# Varying a nanobody against an ASCH domain protein

Our target is an ASCH domain-containing protein from Enterobacterales, possibly just one domain of it. The site we are looking at brings together helices, strands and loops.

Here is the target: MKEILISIKPKYISQILKGNKTIELRKKVGRFFMPNAEIYLYSSSPVKALVAKARIKDVEKVTLKDLNERKADILKAACISEDDFDVYYNGCDSSYLIYLEGVVLFERPLSLAELRHYGFTPPQSFCYLDNELHSFLVAEGLI

And here is the starting nanobody: QVQLQESGGGLVQPGGSLRLSCAASGTISDPLLQGWYRQAPGKERELVASIFANGATIYAESVEGRFTISRDNVKNTLYLQMNSLKPEDTAMYYCRDFDSDSWGQGTQVTVSS

Here is the predicted structure of the unmutated complex.
Amino acid sequence: MKEILISIKPKYISQILKGNKTIELRKKVGRFFMPNAEIYLYSSSPVKALVAKARIKDVEKVTLKDLNERKADILKAACISEDDFDVYYNGCDSSYLIYLEGVVLFERPLSLAELRHYGFTPPQSFCYLDNELHSFLVAEGLI
Amino acid sequence: QVQLQESGGGLVQPGGSLRLSCAASGTISDPLLQGWYRQAPGKERELVASIFANGATIYAESVEGRFTISRDNVKNTLYLQMNSLKPEDTAMYYCRDFDSDSWGQGTQVTVSS
């Protein structure tokens, strides 16, 4: 099982940490997006830091029809405005709902400058954690 | 909604210090992520420091070791202690609450001999 690192905007990171945002929305996921997978949260620009870890509770693939029927509940659980939702899914046939649990804010966020020493490049959406970065996180006592 | 008001800017000589304050009012909750930005004339607004609910901080490389962000949760006030100020620190400084996506009006810091 591979560990996942995803990029999330700072305002949504805040909502995840508050417990308000329990669902992350993605048009695409990787083959290792599955229940019990470890997922690391990279707060994108302007924060540019690895800030937290969580666990995937479940991954649900839904059609556009299902999205529209459940829209109000999904908007609430994902903490996304209807306008941003509509822009994001324009022209899409389906979506993935990534249910998050066990969210833990790191005692020390790792800046992009630090992460680059371990060959890290911020993904546009997600990447899998490589062995060097994993070893660094263990050495720092973060995982 | 949260209203933010910065204060503490001013004119200071190179090497000097200033402490900025950002008072929050309105719908007040335990903030999870707040930060200080600055914008010099003709430049993009940049994040210089951020602070999380557990006290963890992140600094821009240009200010690390010189600036310290802190928060008083009783007063709902965010601070930026700026030491060893340089002319390139001259900018309008803004506080931001990421939870509410709120900005203050700004306070001017001018570092000039």
């Amino acid at each position: 099982m591979k560990e996942i690192l995803i990029s999330i905007k700072p305002k949504y990171i805040s909502q995840i940490l508050k417990g308000n945002k329990t669902i992350e929305l993605r048009k695409k996921v990787g083959r290792f997006f599955m229940p019990n997978a470890e997922i690391y949260l990279y707060s994108s620009s302007p924060v540019k830091a690895l800030v937290a870890k969580a666990r995937i509770k479940d991954v649900e693939k839904v059609t556009l029809k299902d999205l529209n029927e459940r829209k109000a509940d999904i908007l609430k659980a994902a903490c996304i405005s209807e306008d941003d939702f509509d822009v994001y899914y324009n022209g899409c046939d389906s979506s993935y709902l990534i249910y998050l649990e066990g969210v833990v804010l790191f005692e020390r966020p790792l800046s992009l400058a630090e992460l680059r020493h371990y060959g890290f490049t911020p993904p546009q959406s997600f990447c899998y954690l490589d062995n060097e970065l994993h070893s660094f996180l263990v050495a720092e006592g973060l995982i | 909604q949260v209203q933010l008001q910065e204060s503490g800017g001013g004119l200071v000589q190179p090497g000097g210090s200033l402490r900025l304050s950002c008072a929050a009012s309105g719908t007040i909750s335990d903030p999870l992520l707040q930060g200080w930005y600055r914008q010099a004339p003709g430049k993009e607004r940049e994040l210089v420091a951020s602070i999380f609910a557990n006290g963890a901080t992140i600094y821009a490389e240009s200010v690390e070791g010189r600036f310290t962000i802190s928060r008083d949760n009783v007063k709902n006030t965010l601070y930026l202690q700026m030491n060893s100020l340089k002319p390139e620190d001259t900018a309008m400084y803004y506080c931001r609450d990421f939870d509410s996506d709120s900005w203050g009006q700004g306070t001017q810091v001018t570092v000039s001999s």

On the target, a helical stretch supplies Pro10, Lys11, Ser14, Leu17 and Lys18. Strands add Ala49 and Val51, and loops add Pro46, Val47, Leu105, Phe106 and Pro109. Numbering simply runs along each chain, with no antibody scheme.

Every structure and outcome here is a model's prediction, and none is an experimental result. Each variant is built on the best design so far, the incumbent. We begin with a nanobody that the model cannot place confidently on the target.

## D99S

D99S leaves the binder's predicted hold on the target about as it was. It trades a negative charge in CDR3 for a small hydroxyl, but neither version docks convincingly. The starting design stays.

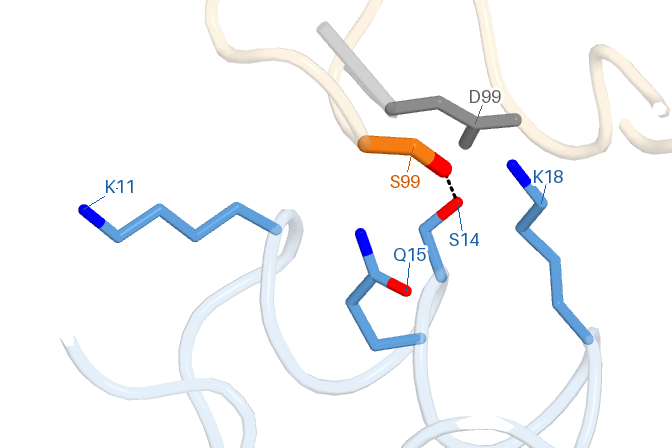
D99S near target Lys11, Ser14 and Lys18, with the old side chain gray, the new one orange and target residues blue. The close-ups each come from a single predicted structure, whose polar contacts are dashed; some don't hold up in repeat predictions, and the text doesn't count them.

## F52L

With F52L, the binder is predicted to bind less tightly. CDR2 keeps a hydrophobic side chain but loses an aromatic ring. With no reliable pose, we cannot blame a particular contact. We keep the phenylalanine.

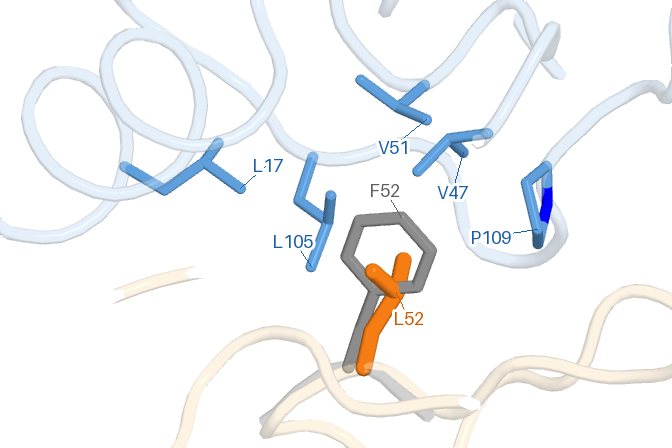
F52L with target Val51, Leu105 and Pro109.

## N54D

What N54D does, basically, is reduce predicted binding. Aspartate has nearly the shape of this CDR2 asparagine, but carries a charge and cannot donate a side-chain hydrogen bond. The pose stays uncertain, and the swap is dropped.

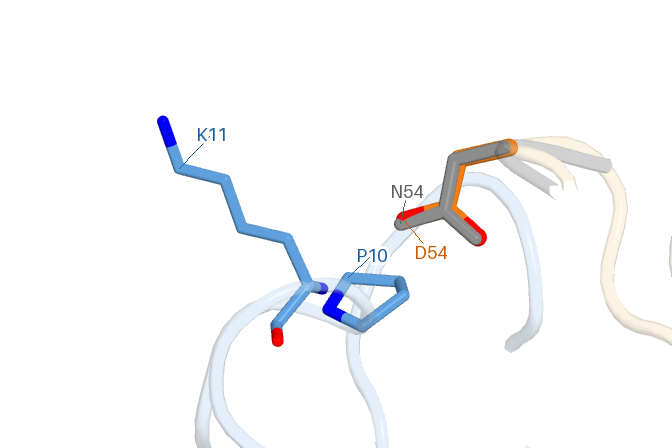
N54D with target Pro10 and Lys11, the old binder laid onto the new pose.

## F98L

F98L may render the binder less potent at binding, according to the model. A CDR3 ring becomes a smaller, branched hydrocarbon. There are no trustworthy contacts to explain the loss, and the incumbent stands.

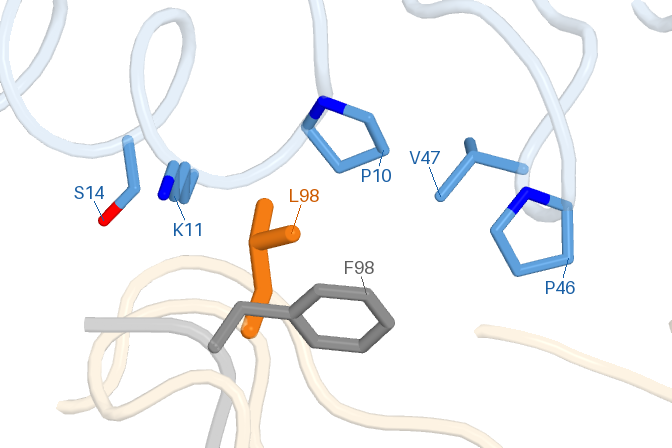
F98L with target Pro10, Pro46 and Val47.

## A56F

The A56F variant loses predicted affinity. A ring needs far more room in CDR2 than a methyl group does, although without a settled pose, crowding is only a guess. Alanine stays.

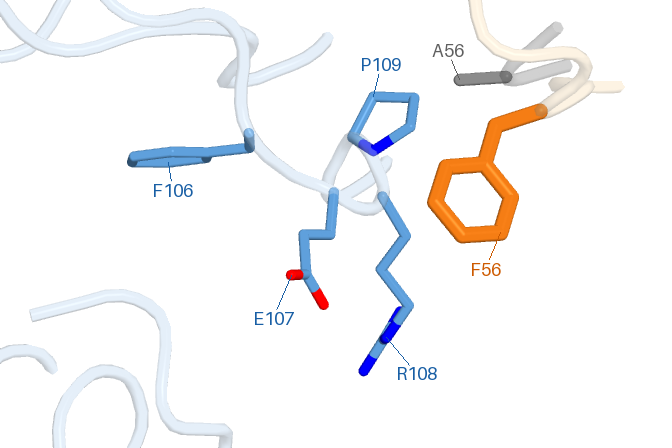
A56F with target Phe106, Glu107 and Pro109.

## S29G

Relative to the incumbent, S29G probably binds about the same in the model. Glycine removes a hydroxyl and allows CDR1 more flexibility, yet the placement remains unresolved. We keep the serine.

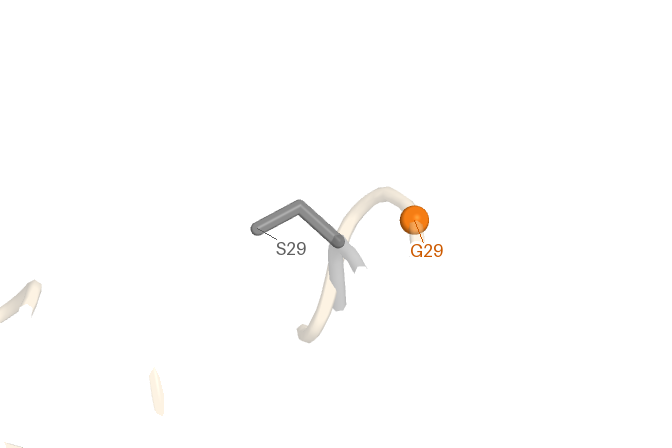
S29G, the old binder laid onto the new pose, with no target residue close enough to draw.

## F52E

F52E leaves the predicted hold looser, and is set aside. Again neither version has a dependable pose. Since leucine and glutamate both fall short at this CDR2 position, the ring itself may matter.

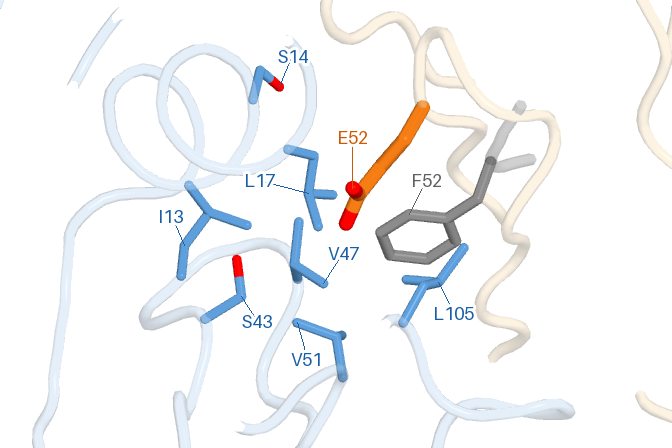
F52E with target Leu17, Val51 and Leu105.

## S29L/F52M/N54L

With S29L/F52M/N54L, the binder appears to bind less tightly in the prediction. Hydrophobic chains replace the ring and two polar residues across CDR1 and CDR2, and no clear pose emerges. We cannot divide the blame, and none is kept.

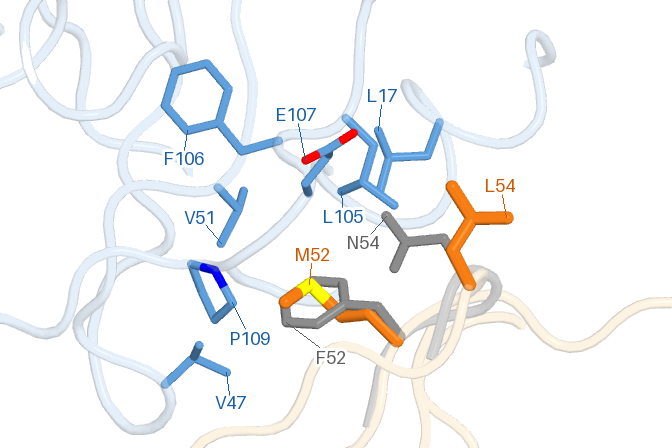
F52M/N54L with target Val51, Leu105, Phe106 and Pro109.

## D30G/L33M/F52G

What D30G/L33M/F52G does is reduce computed binding. CDR1 loses a charge and exchanges leucine for methionine, while CDR2 loses its ring. Docking is still too uncertain to explain the result, so we stay with the starting design.

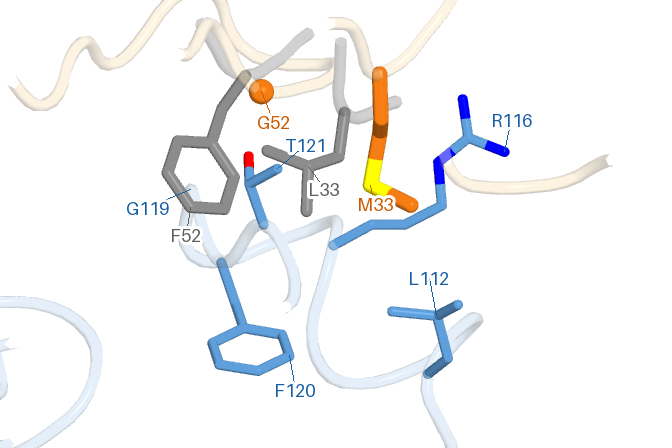
L33M/F52G with target Leu112, Arg116 and Phe120, the old binder laid onto the new pose.

## F98E

F98E may make the binder more potent, the model suggests. Now we have a confident pose, with the new CDR3 glutamate resting against target Pro10 and Val47. That contact is packing, with no salt bridge, so it doesn't fully explain why glutamate succeeds where phenylalanine and leucine don't. This becomes the incumbent.

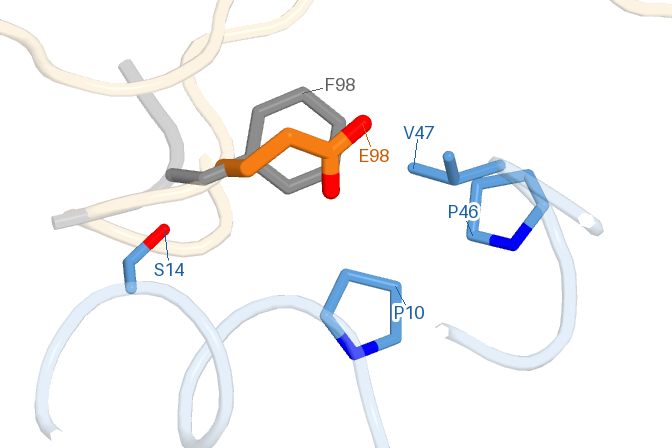
F98E with target Pro10, Ser14, Pro46 and Val47.

## D101E

The D101E variant gains predicted affinity. The CDR3 aspartate already lies against target Lys11. Glutamate keeps that contact and adds a salt bridge, plausibly because its extra methylene brings the charges within reach.

Elsewhere, binder Ser29 loses its hydrogen bond to target Lys18, and binder Asn54 loses its bond to the backbone of target Phe106. The trade comes out ahead, and we carry it forward.

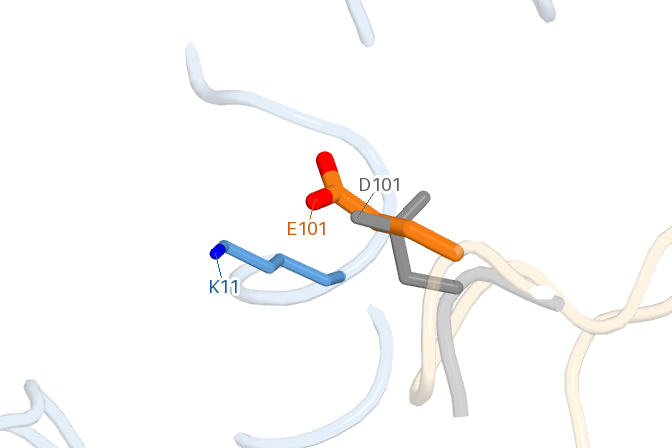
D101E with target Lys11.

## N54S

Relative to the incumbent, N54S is expected to bind about the same. The CDR2 asparagine sits against target Leu105, which the shorter serine only grazes. That packing seems to contribute little here. Asparagine stays.

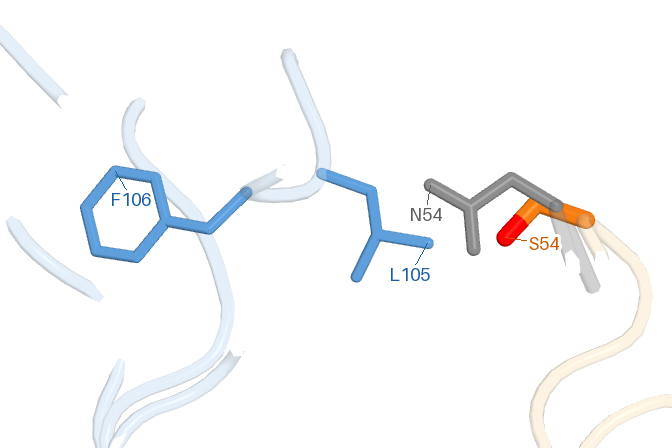
N54S with target Leu105 and Phe106.

## E98I

E98I leaves the predicted hold far looser. Glutamate's contacts with target Pro10 and Val47 give way to an uncertain pose. Isoleucine might seem a natural partner for those nonpolar residues, but phenylalanine, leucine and isoleucine all do worse here than glutamate. Perhaps this CDR3 position needs a polar tip. We keep Glu98.

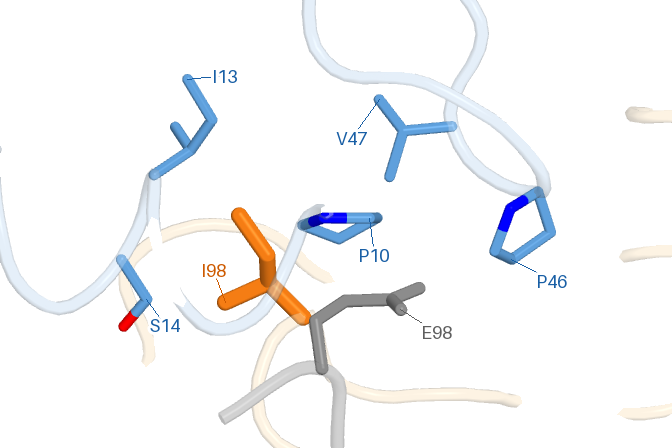
E98I with target Pro10, Pro46 and Val47.

## I58Y

With I58Y, the modelled binder binds far less tightly. The CDR2 isoleucine nestles against target Pro109, and with tyrosine the pose is no longer reliable. The longer, rigid side chain may not fit there. The incumbent stands.

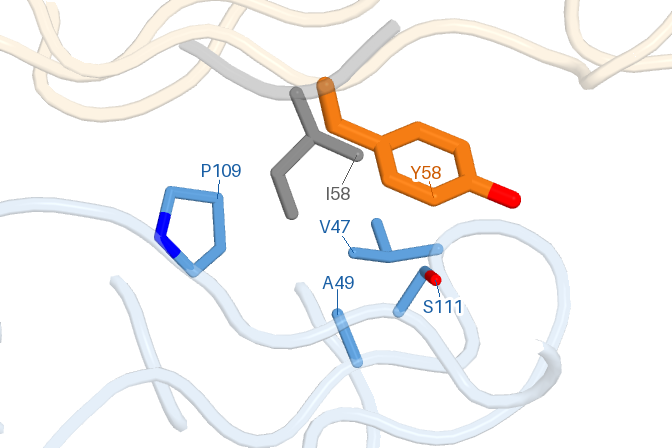
I58Y with target Val47, Ala49 and Pro109.

## D30E/F52I/R96K

What D30E/F52I/R96K does is sharply reduce predicted binding. In the incumbent, Asp30 in CDR1 brushes target Lys18, Phe52 in CDR2 covers target Val51, Leu105 and Pro109, and Arg96 in CDR3 leans on target Pro46. The variant cannot be placed confidently. Losing the ring is a reasonable suspect, given the earlier swaps there, but this variant doesn't isolate it. All three are dropped.

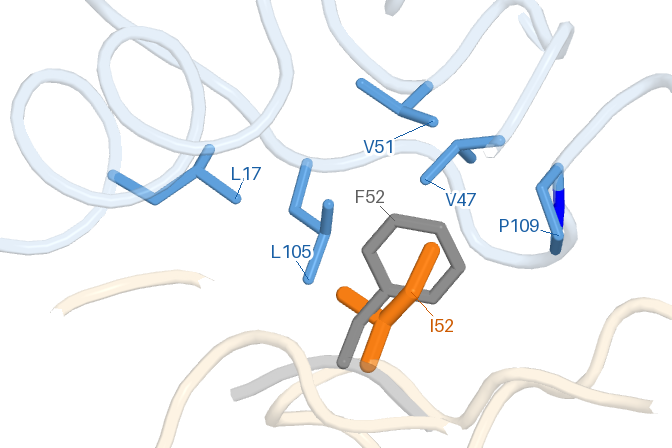
F52I with target Val51, Leu105 and Pro109.

## L33V

L33V may render the binder more potent in the prediction. The CDR1 leucine skims target Pro10 and Ser14, and valine just as lightly skims Ser14 and Leu17. The clearer change is elsewhere: binder Ser29 and Asn54 regain their hydrogen bonds to target Lys18 and the Phe106 backbone. Perhaps the smaller side chain lets the loops settle. This is our new incumbent.

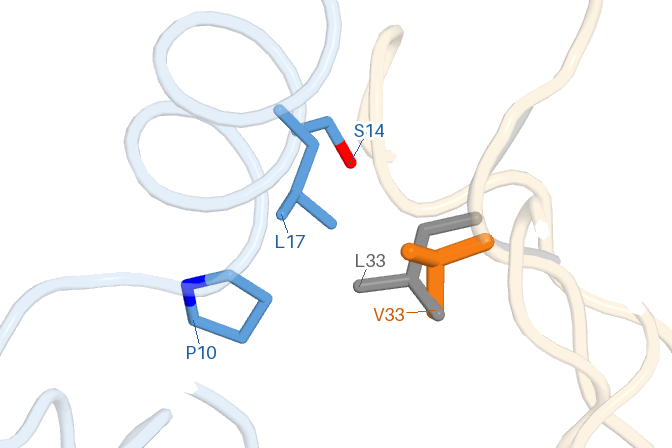
L33V with target Pro10, Ser14 and Leu17.

## L32P/V33L/A53F

The L32P/V33L/A53F variant gains a great deal of predicted affinity. In CDR2, Ala53 hardly reaches target Leu105, whereas Phe53 lies across target Ser14, Leu17 and Lys18. In CDR1, the restored Leu33 now packs against target Ser14. Binder position 32 has no steady target contact either way, although proline could stiffen the loop.

The ring's new contact with the helix is an appealing explanation, but the swaps arrive together and none can take sole credit. We keep all three.

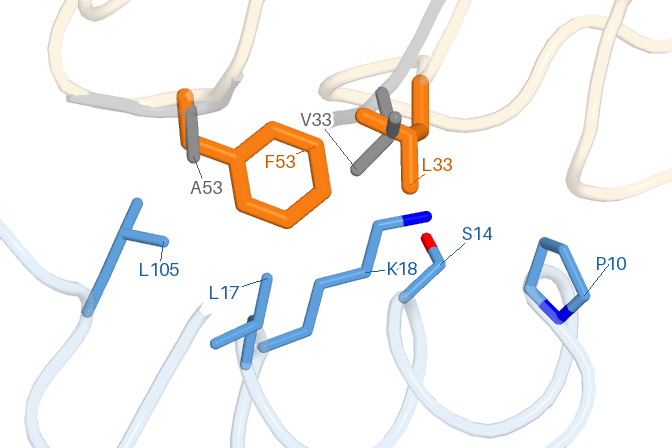
V33L/A53F with target Ser14, Leu17 and Lys18.

## What the predictions favor

The best design overall is the starting nanobody with L32P/A53F/F98E/D101E. It has a confident modelled interface and is predicted to bind far better than the start.

Here is its sequence: QVQLQESGGGLVQPGGSLRLSCAASGTISDPPLQGWYRQAPGKERELVASIFFNGATIYAESVEGRFTISRDNVKNTLYLQMNSLKPEDTAMYYCRDEDSESWGQGTQVTVSS

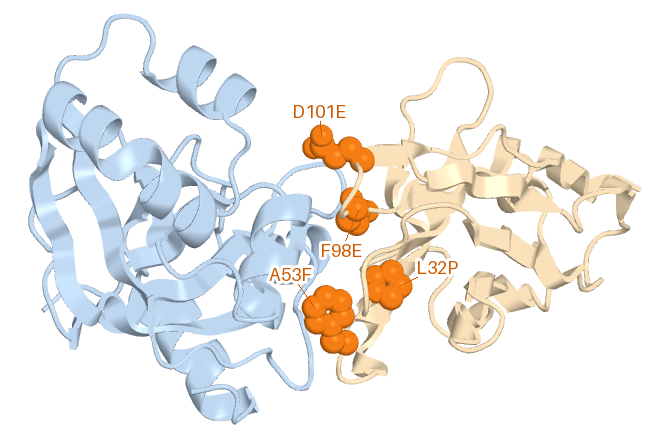
The final complex, with the target pale blue, the binder pale orange and side chains that differ from the start as orange spheres.

So what does this target want? On its nonpolar patch, the predictions favor an aromatic ring at binder position 52, covering target Val51, Leu105 and Pro109, with the binder's compact Ala56 and Ile58 also against Pro109. Binder Asn54 bonds to the target's Phe106 backbone, though serine does about as well in the background tested.

Along the target's helix, they favor packing together with acidic partners for the lysines. Binder Phe53 and Leu33, accompanied by Pro32, supply the packing. Binder Glu101 pairs with target Lys11, and binder Asp99 pairs with Lys18 and hydrogen-bonds to Ser14. Asp99's importance is unsettled, since it is swapped only before a pose emerges. Binder Ser29 and the Pro31 backbone also hydrogen-bond to target Lys18.

Between these regions, they favor glutamate at binder position 98, against target Pro10 and Val47. Binder Tyr37 and Arg96 meet target Pro46, and framework Leu47 meets target Val47.

On the binder, the predictions argue against removing the ring at 52, placing aspartate at 54, adding bulky aromatics at 56 or 58, or making 98 hydrophobic, however nonpolar its neighbors on the target look.